# Designing an antibody against YaaI

The target is UPF0412 protein YaaI from Salmonella typhimurium.

Target sequence: NDHKILGVIAMPRNETNDLTLKIPVCRIVKRIQLTADHGDIELSGASVYFKTARSASQSLNVPSSIKEGQTTGWININSDNDNKRCVSKITFSGHTVNSSDMARLKVIGDD

Starting antibody Fv, with heavy (HC) and light (LC) chains each numbered sequentially: VH: QVQLQESGPGLVKPSQTLSLTCSFSGFSISTSGQGFGWIRQPSGKGLEWLAHIEWNGDTDYNPSLKSRLTISKDTSKNQVSLKITSVTAADTAVYFCARIVSSEYGIDSWGQGTLVTVSS VL: DIQMTQSTSSLSASVGDRVTITCRASQSVTTNLNWYQQKPGKAVKLLIYWLFLLQSGVPSRFSGSGSGTDYTLTISSLQQEDFATYFCQQSFDDPPTFGQGTKLEIK

Predicted structure:
């Protein structure tokens, strides 16, 4: 089993841009999945950032809604062929719905 | 089972270079997504992160100490080393080596620590 | 550097008590907050990472939470084996920094 937890973001109830998941040790990740817990999550965008100086960000095609307990399908991360583009940061824009608390966006990676 | 073992000199004189080695067993330090580092704890004080080196060779240093620190790895020996130059009494501490696995994002494995005393 | 402050250095409680240990950051560290347990003669143990997640083998009586710059570790029903020193640690920005520790003493 190669899936790894990349991190967890607590989603505010108000729409918030560029909520940042910093990855402490840069990691090669070919795709991610998202899970919502403690509420539903609406996403308006996501981007992945790479550590290498050659790297730009990549916009991610995330679903606009994740229901509590739902796990998305795999979302691909493009990398160049030299396998030196490791992920250092992922940002998400969105908010929590259908909860008085902040939902938790768990980010799972596969390499 | 992952094991981390520090090796250090015990006693170092002021102005000398302190050299520490951490030997890892149970996995290869070349394994993707892992970081290896050093943390120290002066007597009666809190923990201070010093440096880490990542599986791909990237290094990060505590900025307040960066000019005196060098972290390196030797993959053939499965070891990570730290040098601290120009030591003073302020460098007296227990030194821990540590592993960070990206999937866990904390320091998931710590060595037992090795005491280094800087004294004339 | 982000300063992590554990203003309580020592805390006494009885077996069965609900215990909270607090940590304050000089700025928000979002969910990049870990908790560690240190016992004499034993290796330091990661308890909680990403603010909420229990490390494998950690009992469910431990939990983490945070709001703003204030972060807490909660032990819902204190057990004999829980007396130890507890540290918070941020990994939001370099260098990673630790709280000073809170020693939990069981009466």
């Amino acid at each position: 089993n190669d899936h790894k937890i990349l991190g967890v973001i607590a989603m505010p109830r108000n729409e918030t841009n560029d909520l940042t998941l910093k990855i402490p040790v840069c990691r090669i990740v070919k795709r991610i999945q998202l899970t919502a817990d403690h509420g539903d999550i609406e996403l308006s965008g996501a981007s992945v950032y790479f550590k290498t100086a050659r790297s730009a960000s990549q916009s991610l095609n995330v679903p606009s809604s994740i229901k509590e307990g739902q796990t998305t399908g795999w979302i691909n991360i493009n990398s160049d062929n030299d396998n030196k583009r490791c992920v250092s940061k992922i940002t998400f824009s969105g908010h929590t719905v259908n909860s008085s608390d902040m939902a938790r966006l768990k980010v799972i990676g596969d390499d | 089972q992952v094991q981390l073992q520090e090796s250090g000199p015990g006693l170092v004189k002021p102005s000398q270079t302190l050299s520490l080695t951490c030997s890892f067993s149970g996995f290869s330090i070349s394994t993707s997504g892992q970081g290896f580092g050093w943390i120290r704890q002066p007597s009666g004080k809190g923990l201070e992160w010093l440096a880490h080196i990542e599986w791909n060779g990237d290094t990060d240093y505590n900025p307040s100490l960066k000019s005196r620190l060098t972290i390196s790895k030797d993959t053939s020996k499965n070891q990570v080393s730290l040098k601290i130059t120009s030591v003073t009494a302020a460098d007296t501490a227990v030194y821990f080596c540590a592993r960070i696995v990206s999937s866990e994002y904390g320091i998931d494995s710590w060595g037992q620590g090795t005491l280094v005393t800087v004294s004339s | 550097d982000i300063q992590m402050t554990q203003s309580t250095s020592s805390l006494s409680a009885s077996v069965g008590d609900r215990v909270t240990i607090t940590c304050r950051a000089s700025q928000s560290v979002t969910t990049n907050l870990n908790w560690y347990q240190q016992k004499p003669g034993k290796a330091v143990k990661l308890l909680i990472y990403w603010l909420f997640l229990l490390q494998s083998g950690v009992p469910s009586r431990f939990s983490g939470s945070g709001s703003g710059t204030d972060y807490t570790l909660t032990i819902s029903s204190l057990q004999q084996e829980d007396f130890a020193t507890y540290f918070c640690q941020q990994s939001f920005d370099d260098p990673p920094t630790f709280g000073q520790g809170t020693k939990l003493e069981i009466k």

All structures and binding outcomes described here are computed predictions rather than measurements.

## The loop around target Pro24 and Val25

Round 1. What do HC E54S and HC Y105Q do to the starting design, our first reference?

Result: Predicted binding is essentially unchanged, and the reference stays. HC Ser54 gives up glutamate's salt bridge to target Lys51. HC Gln105 still meets target Pro24 but loses tyrosine's contacts with Leu6 and Ile23. New contacts elsewhere, including HC Ser32 with target Ile28, may compensate.

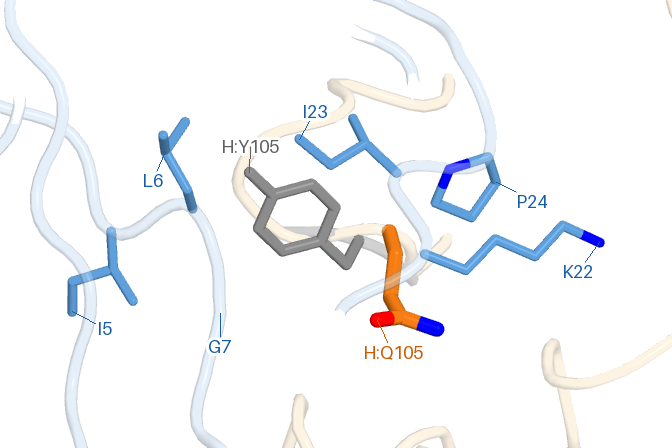
HC Y105Q, with the old side chain gray, the new one orange and target residues, including Leu6, Ile23 and Pro24, blue. Throughout, dashed lines are the polar contacts of just the one model drawn; the text counts only contacts that most of the models share.

Round 2. How does the design respond to HC S32N with LC P96W?

Result: It is a far better predicted binder and becomes the reference. Neither original residue touches the target consistently. HC Asn32 now lies against target Ile28 and makes backbone hydrogen bonds with Arg27 and Ile28, while LC Trp96 covers target Pro24. Aromatic faces suit proline rings, though either swap could supply the gain.

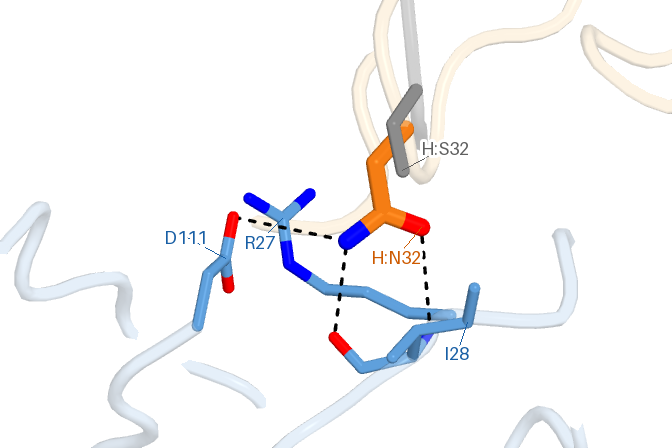
HC S32N beside target Arg27, Ile28 and Asp111.

Round 3. What happens when HC Y105Q is paired with LC S91N?

Result: Predicted binding is improved, and both swaps carry forward. HC Tyr105 has no stable target contact in the round 2 design, nor does the glutamine replacing it. LC Asn91 rests against target Pro24, as serine does. The contacts leave this gain unexplained.

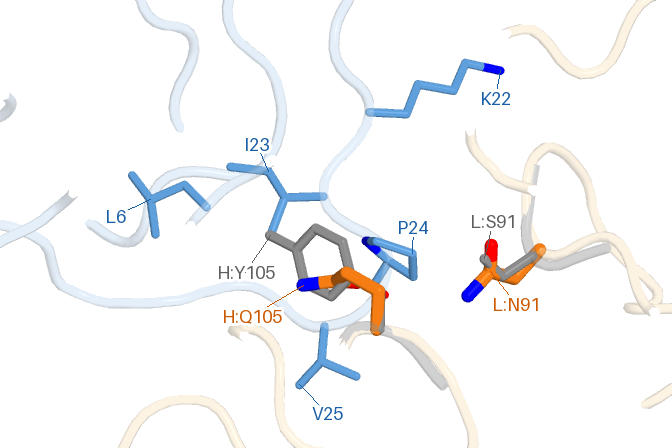
HC Y105Q and LC S91N near target Ile23, Pro24 and Val25.

Round 4. What is the effect of HC N32D plus HC E54L?

Result: Predicted binding stays about level, so neither is kept. HC Asp32 only grazes target Ile28, losing asparagine's hydrogen bonds to Arg27, Ile28 and Asp111. HC Leu54 retains contact with target Val25, but the salt bridges from HC Glu54 and Asp58 to target Lys51 disappear. New packing by HC Trp55 and Gln105 may offset this.

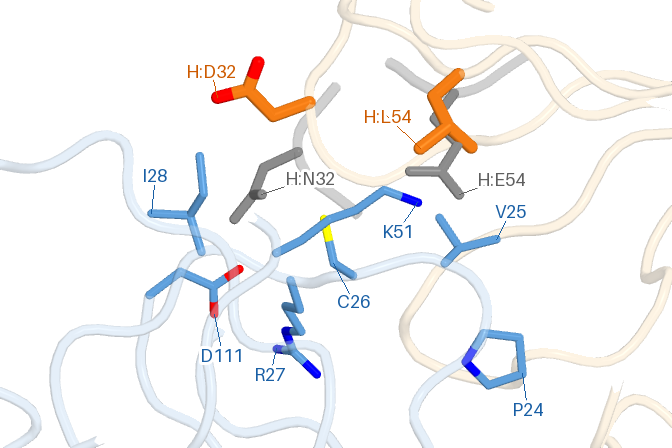
HC E54L and N32D with target Val25, Ile28, Lys51 and Asp111.

Round 5. How do HC Q34N, HC E54L and LC W96P fare together?

Result: This variant is predicted to bind more weakly and is dropped. HC residue 34 remains at the fringe of target Val25, and HC Leu54 again forfeits the bridge to target Lys51. Restoring LC Pro96 removes tryptophan's contact with target Pro24. Since HC E54L is tolerated in round 4, losing that ring is the likeliest cause.

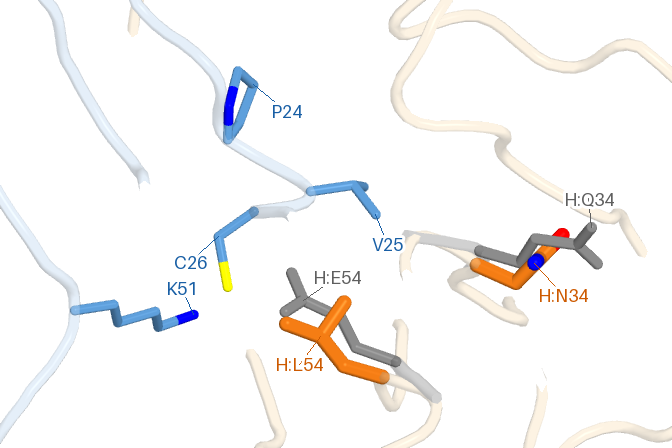
HC E54L and Q34N near target Val25 and Lys51.

## Target Lys51, Arg27 and the nearby strands

Round 6. What follows from HC D58Y, LC N32D and LC N91L?

Result: Predicted binding is reduced, and the reference stands. HC Tyr58 lies against target Lys51 and Thr52 but lacks the charge for aspartate's salt bridge. LC Asp32 loses the hydrogen bond to the target Lys22 backbone, perhaps because it lacks asparagine's amide donor. LC Leu91 only skims target Pro24. Any of these losses could matter.

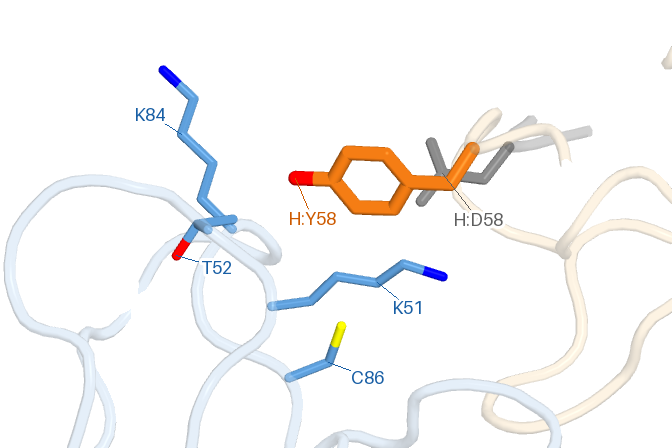
HC D58Y beside target Lys51 and Thr52.

Round 7. Where do HC N32S, E54L and Q105D leave the design?

Result: Predicted binding is about the same, and the swaps are set aside. HC Ser32 loses asparagine's contacts around target Ile28, and the salt bridges to target Lys51 vanish again. HC Asp105, however, meets target Pro24 and pairs its negative charge with Arg27, plausibly balancing the losses.

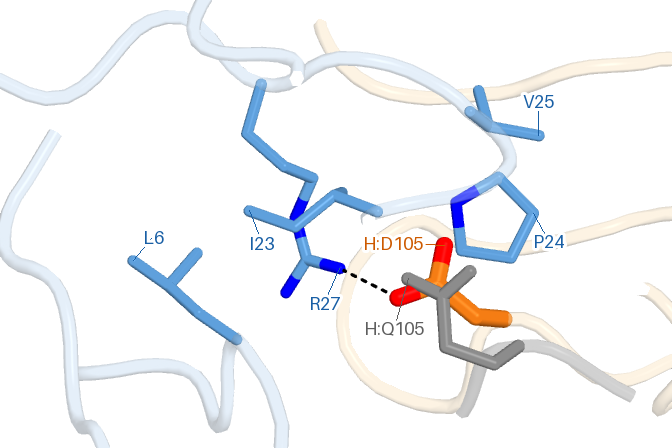
HC Q105D with target Pro24 and Arg27.

Round 8. What comes of combining HC G35M and LC W50N?

Result: The pair is predicted to impair binding and is not kept. LC Trp50 spans target Leu6, Gly7, Val8, Leu21 and Pro24, whereas asparagine reaches only Gly7 and Val8, hydrogen bonding to the latter's backbone. The lost hydrophobic coverage seems to outweigh both that bond and HC Met35's closer contact with target Val25.

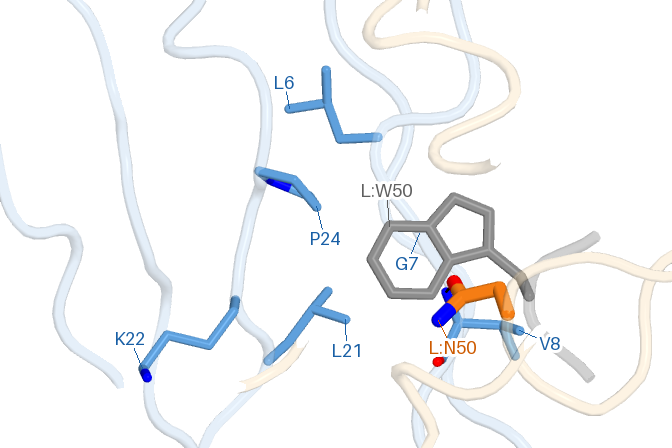
LC W50N against target Leu6, Gly7, Val8 and Leu21.

Round 9. What do the aromatic swaps HC N32W and G35Y change?

Result: Predicted binding holds roughly steady, leaving the reference in place. HC Trp32 leans on target Asp111 without asparagine's hydrogen bonds, and HC Tyr35 meets target Val25 more fully than glycine does. HC Gln105 also engages target Val25, while HC Glu54 and Trp55 lose contacts, suggesting an even trade.

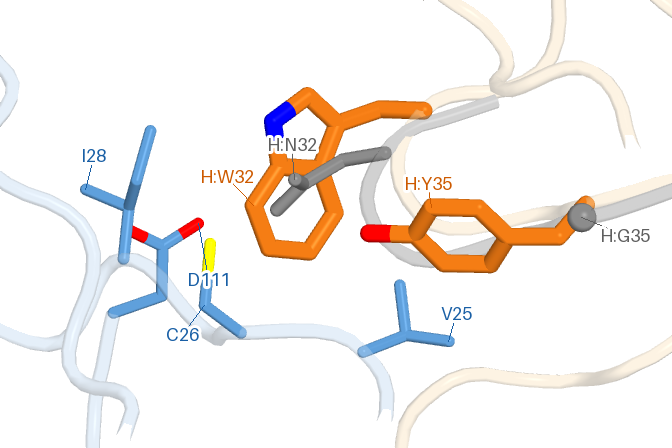
HC N32W and G35Y near target Val25, Ile28 and Asp111, with the old binder overlaid on the new pose.

Round 10. How do HC Q34I, W55Y and V101G affect the design?

Result: It is predicted to bind more tightly and becomes the reference. HC Tyr55 preserves tryptophan's hydrogen bond to the target Cys26 backbone but sits against Val25 instead of Ile28. HC residue 34 remains peripheral, and HC residue 101 has no lasting contact before or after.

Meanwhile, HC Gln105 settles against target Ile23 and Val25 and hydrogen bonds to the Val25 backbone. Glycine's flexibility might let that binder loop adjust, but no swap is tested alone.

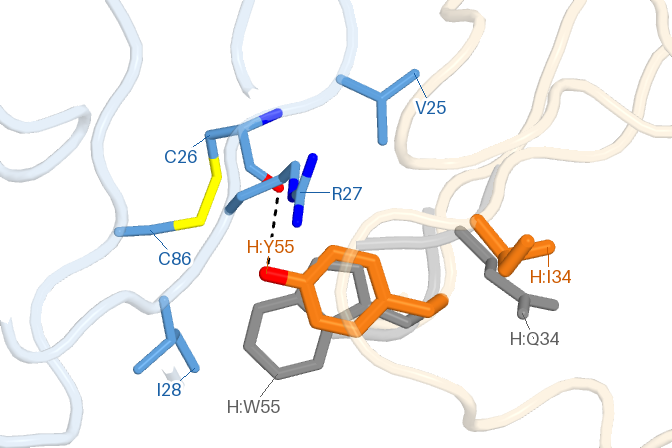
HC W55Y and Q34I around target Val25, Cys26 and Ile28.

Round 11. What happens with HC S102Q and LC W50R?

Result: The variant is a poorer predicted binder and is discarded. HC Gln102 keeps serine's contacts with target Arg27 and adds a hydrogen bond to Asp111. LC Arg50 bonds to the target backbone at Leu6 and Lys22 but loses tryptophan's packing against Leu6, Val8 and Leu21. As in round 8, polar bonds appear a poor substitute for covering this nonpolar patch.

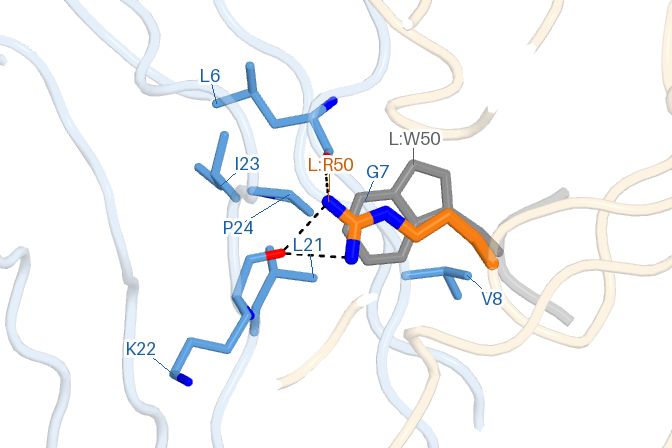
LC W50R among target Leu6, Val8, Leu21 and Lys22.

## From the target's Val25 loop to its N-terminus

Round 12. What does restoring earlier residues through HC N32S, Y55W and Q105Y do?

Result: Predicted binding is reduced, so the round 10 reference remains. HC Ser32 releases target Ile28, and HC Trp55 shifts from target Val25 to Ile28. HC Tyr105 reaches target Leu6 and Arg27 but lacks glutamine's bond to the Val25 backbone. Serine is tolerated in round 7, which tentatively points to the other swaps.

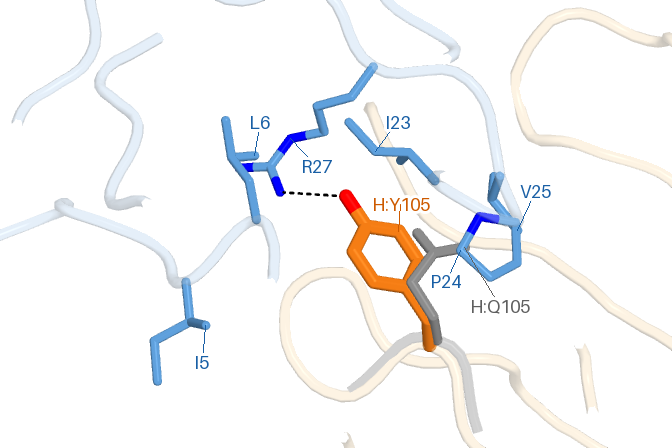
HC Q105Y beside target Leu6, Val25 and Arg27.

Round 13. How does HC E54F with HC D58E compare?

Result: Predicted binding is effectively unchanged, and neither swap is adopted. HC Phe54 keeps contact with target Val25 and trades the Lys51 salt bridge for contact with Pro24. HC Glu58 pairs with target Lys51 just as aspartate does. Added nonpolar contact may make up for the missing charge.

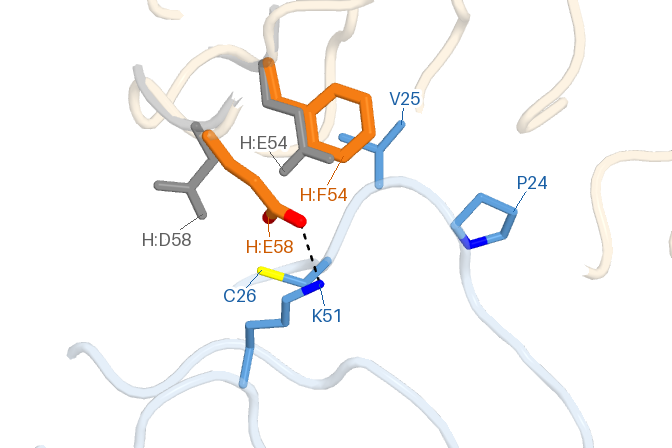
HC E54F and D58E with target Pro24, Val25 and Lys51.

Round 14. What is the outcome of HC Y55W plus HC Q105W?

Result: The design is predicted to bind more weakly, and the reference is retained. HC Trp55 again exchanges target Val25 for Ile28. HC Trp105 spreads onto target Leu6 and Arg27 and bonds to the backbone of Ile5 instead of Val25. As in round 12, losing these Val25 interactions may be costly, but the two positions' effects cannot be separated.

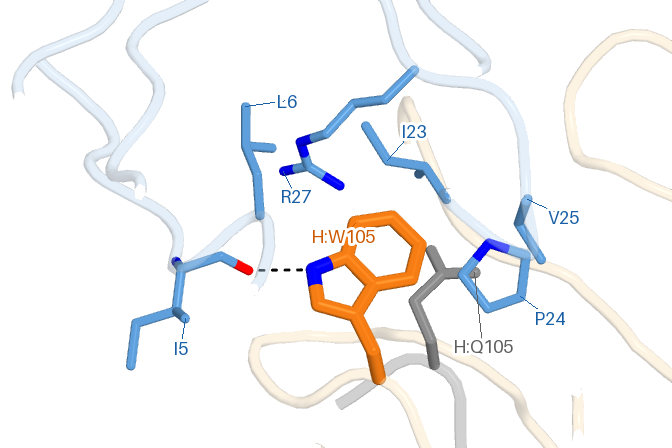
HC Q105W near target Ile5, Leu6, Val25 and Arg27.

Round 15. What do HC G33L and S103F bring?

Result: They are predicted to impair binding and are left out. HC Ser103 hydrogen bonds to the target backbone at Asp2, His3 and Ile5; phenylalanine, lacking a hydroxyl, simply rests against His3 and Lys4. HC Gly33 brushes the target's Val25 loop, whereas leucine meets Asp111. HC Asn32 and Tyr55 also lose their bonds to that loop, so added bulk may disturb either site.

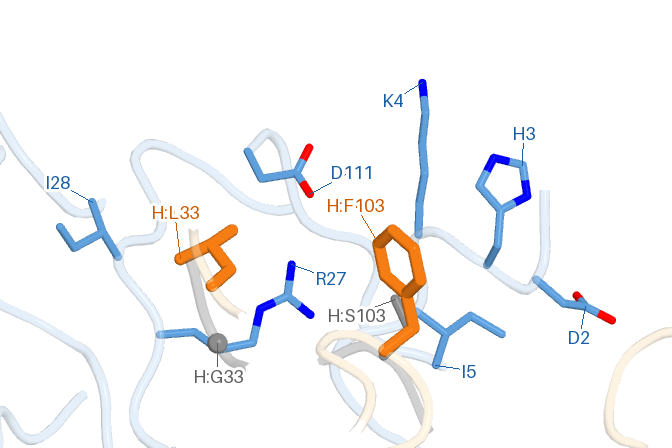
HC S103F and G33L with target Asp2, His3, Lys4, Ile5 and Asp111.

## The whole interface

The best design comes from round 10 and is a far better predicted binder than the start. It carries HC S32N, Q34I, W55Y, V101G and Y105Q, plus LC S91N and P96W.

Final sequence: VH: QVQLQESGPGLVKPSQTLSLTCSFSGFSISTNGIGFGWIRQPSGKGLEWLAHIEYNGDTDYNPSLKSRLTISKDTSKNQVSLKITSVTAADTAVYFCARIGSSEQGIDSWGQGTLVTVSS VL: DIQMTQSTSSLSASVGDRVTITCRASQSVTTNLNWYQQKPGKAVKLLIYWLFLLQSGVPSRFSGSGSGTDYTLTISSLQQEDFATYFCQQNFDDPWTFGQGTKLEIK

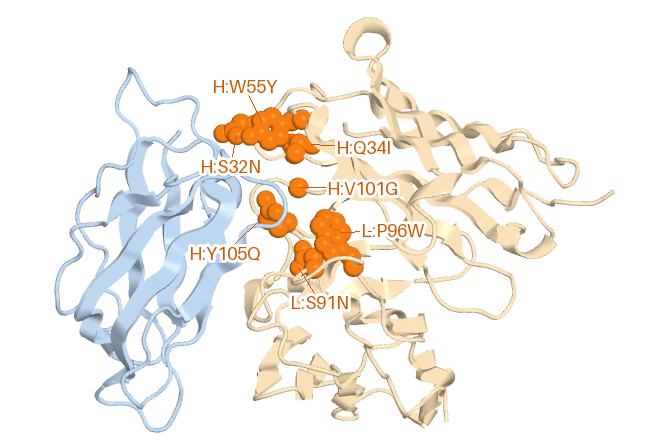
The final complex, with the target pale blue, the binder pale orange and side chains that differ from the start as orange spheres.

What does YaaI want from a binder? Because the swaps come in groups, individual preferences are inferred. On the light chain, the predictions favor broad aromatic surfaces: LC Trp50 over the target's Leu6, Val8 and Leu21 patch, flanked by LC Phe52, and LC Trp96 against target Pro24.

On the heavy chain, they favor residues that hydrogen bond to the target backbone: a small hydroxyl at HC Ser103 for the N-terminus, an amide at HC Gln105 for target Val25, and HC Tyr55 for target Cys26. HC Asn32 bonds to target Ile28, though it is replaceable in some combinations. An acid at HC 58 suits target Lys51, while HC 54 tolerates small or hydrophobic replacements.

The predictions argue against polar replacements at LC 50, proline at LC 96, added bulk at HC 33 and 103 together, and HC Trp55 combined with an aromatic at HC 105.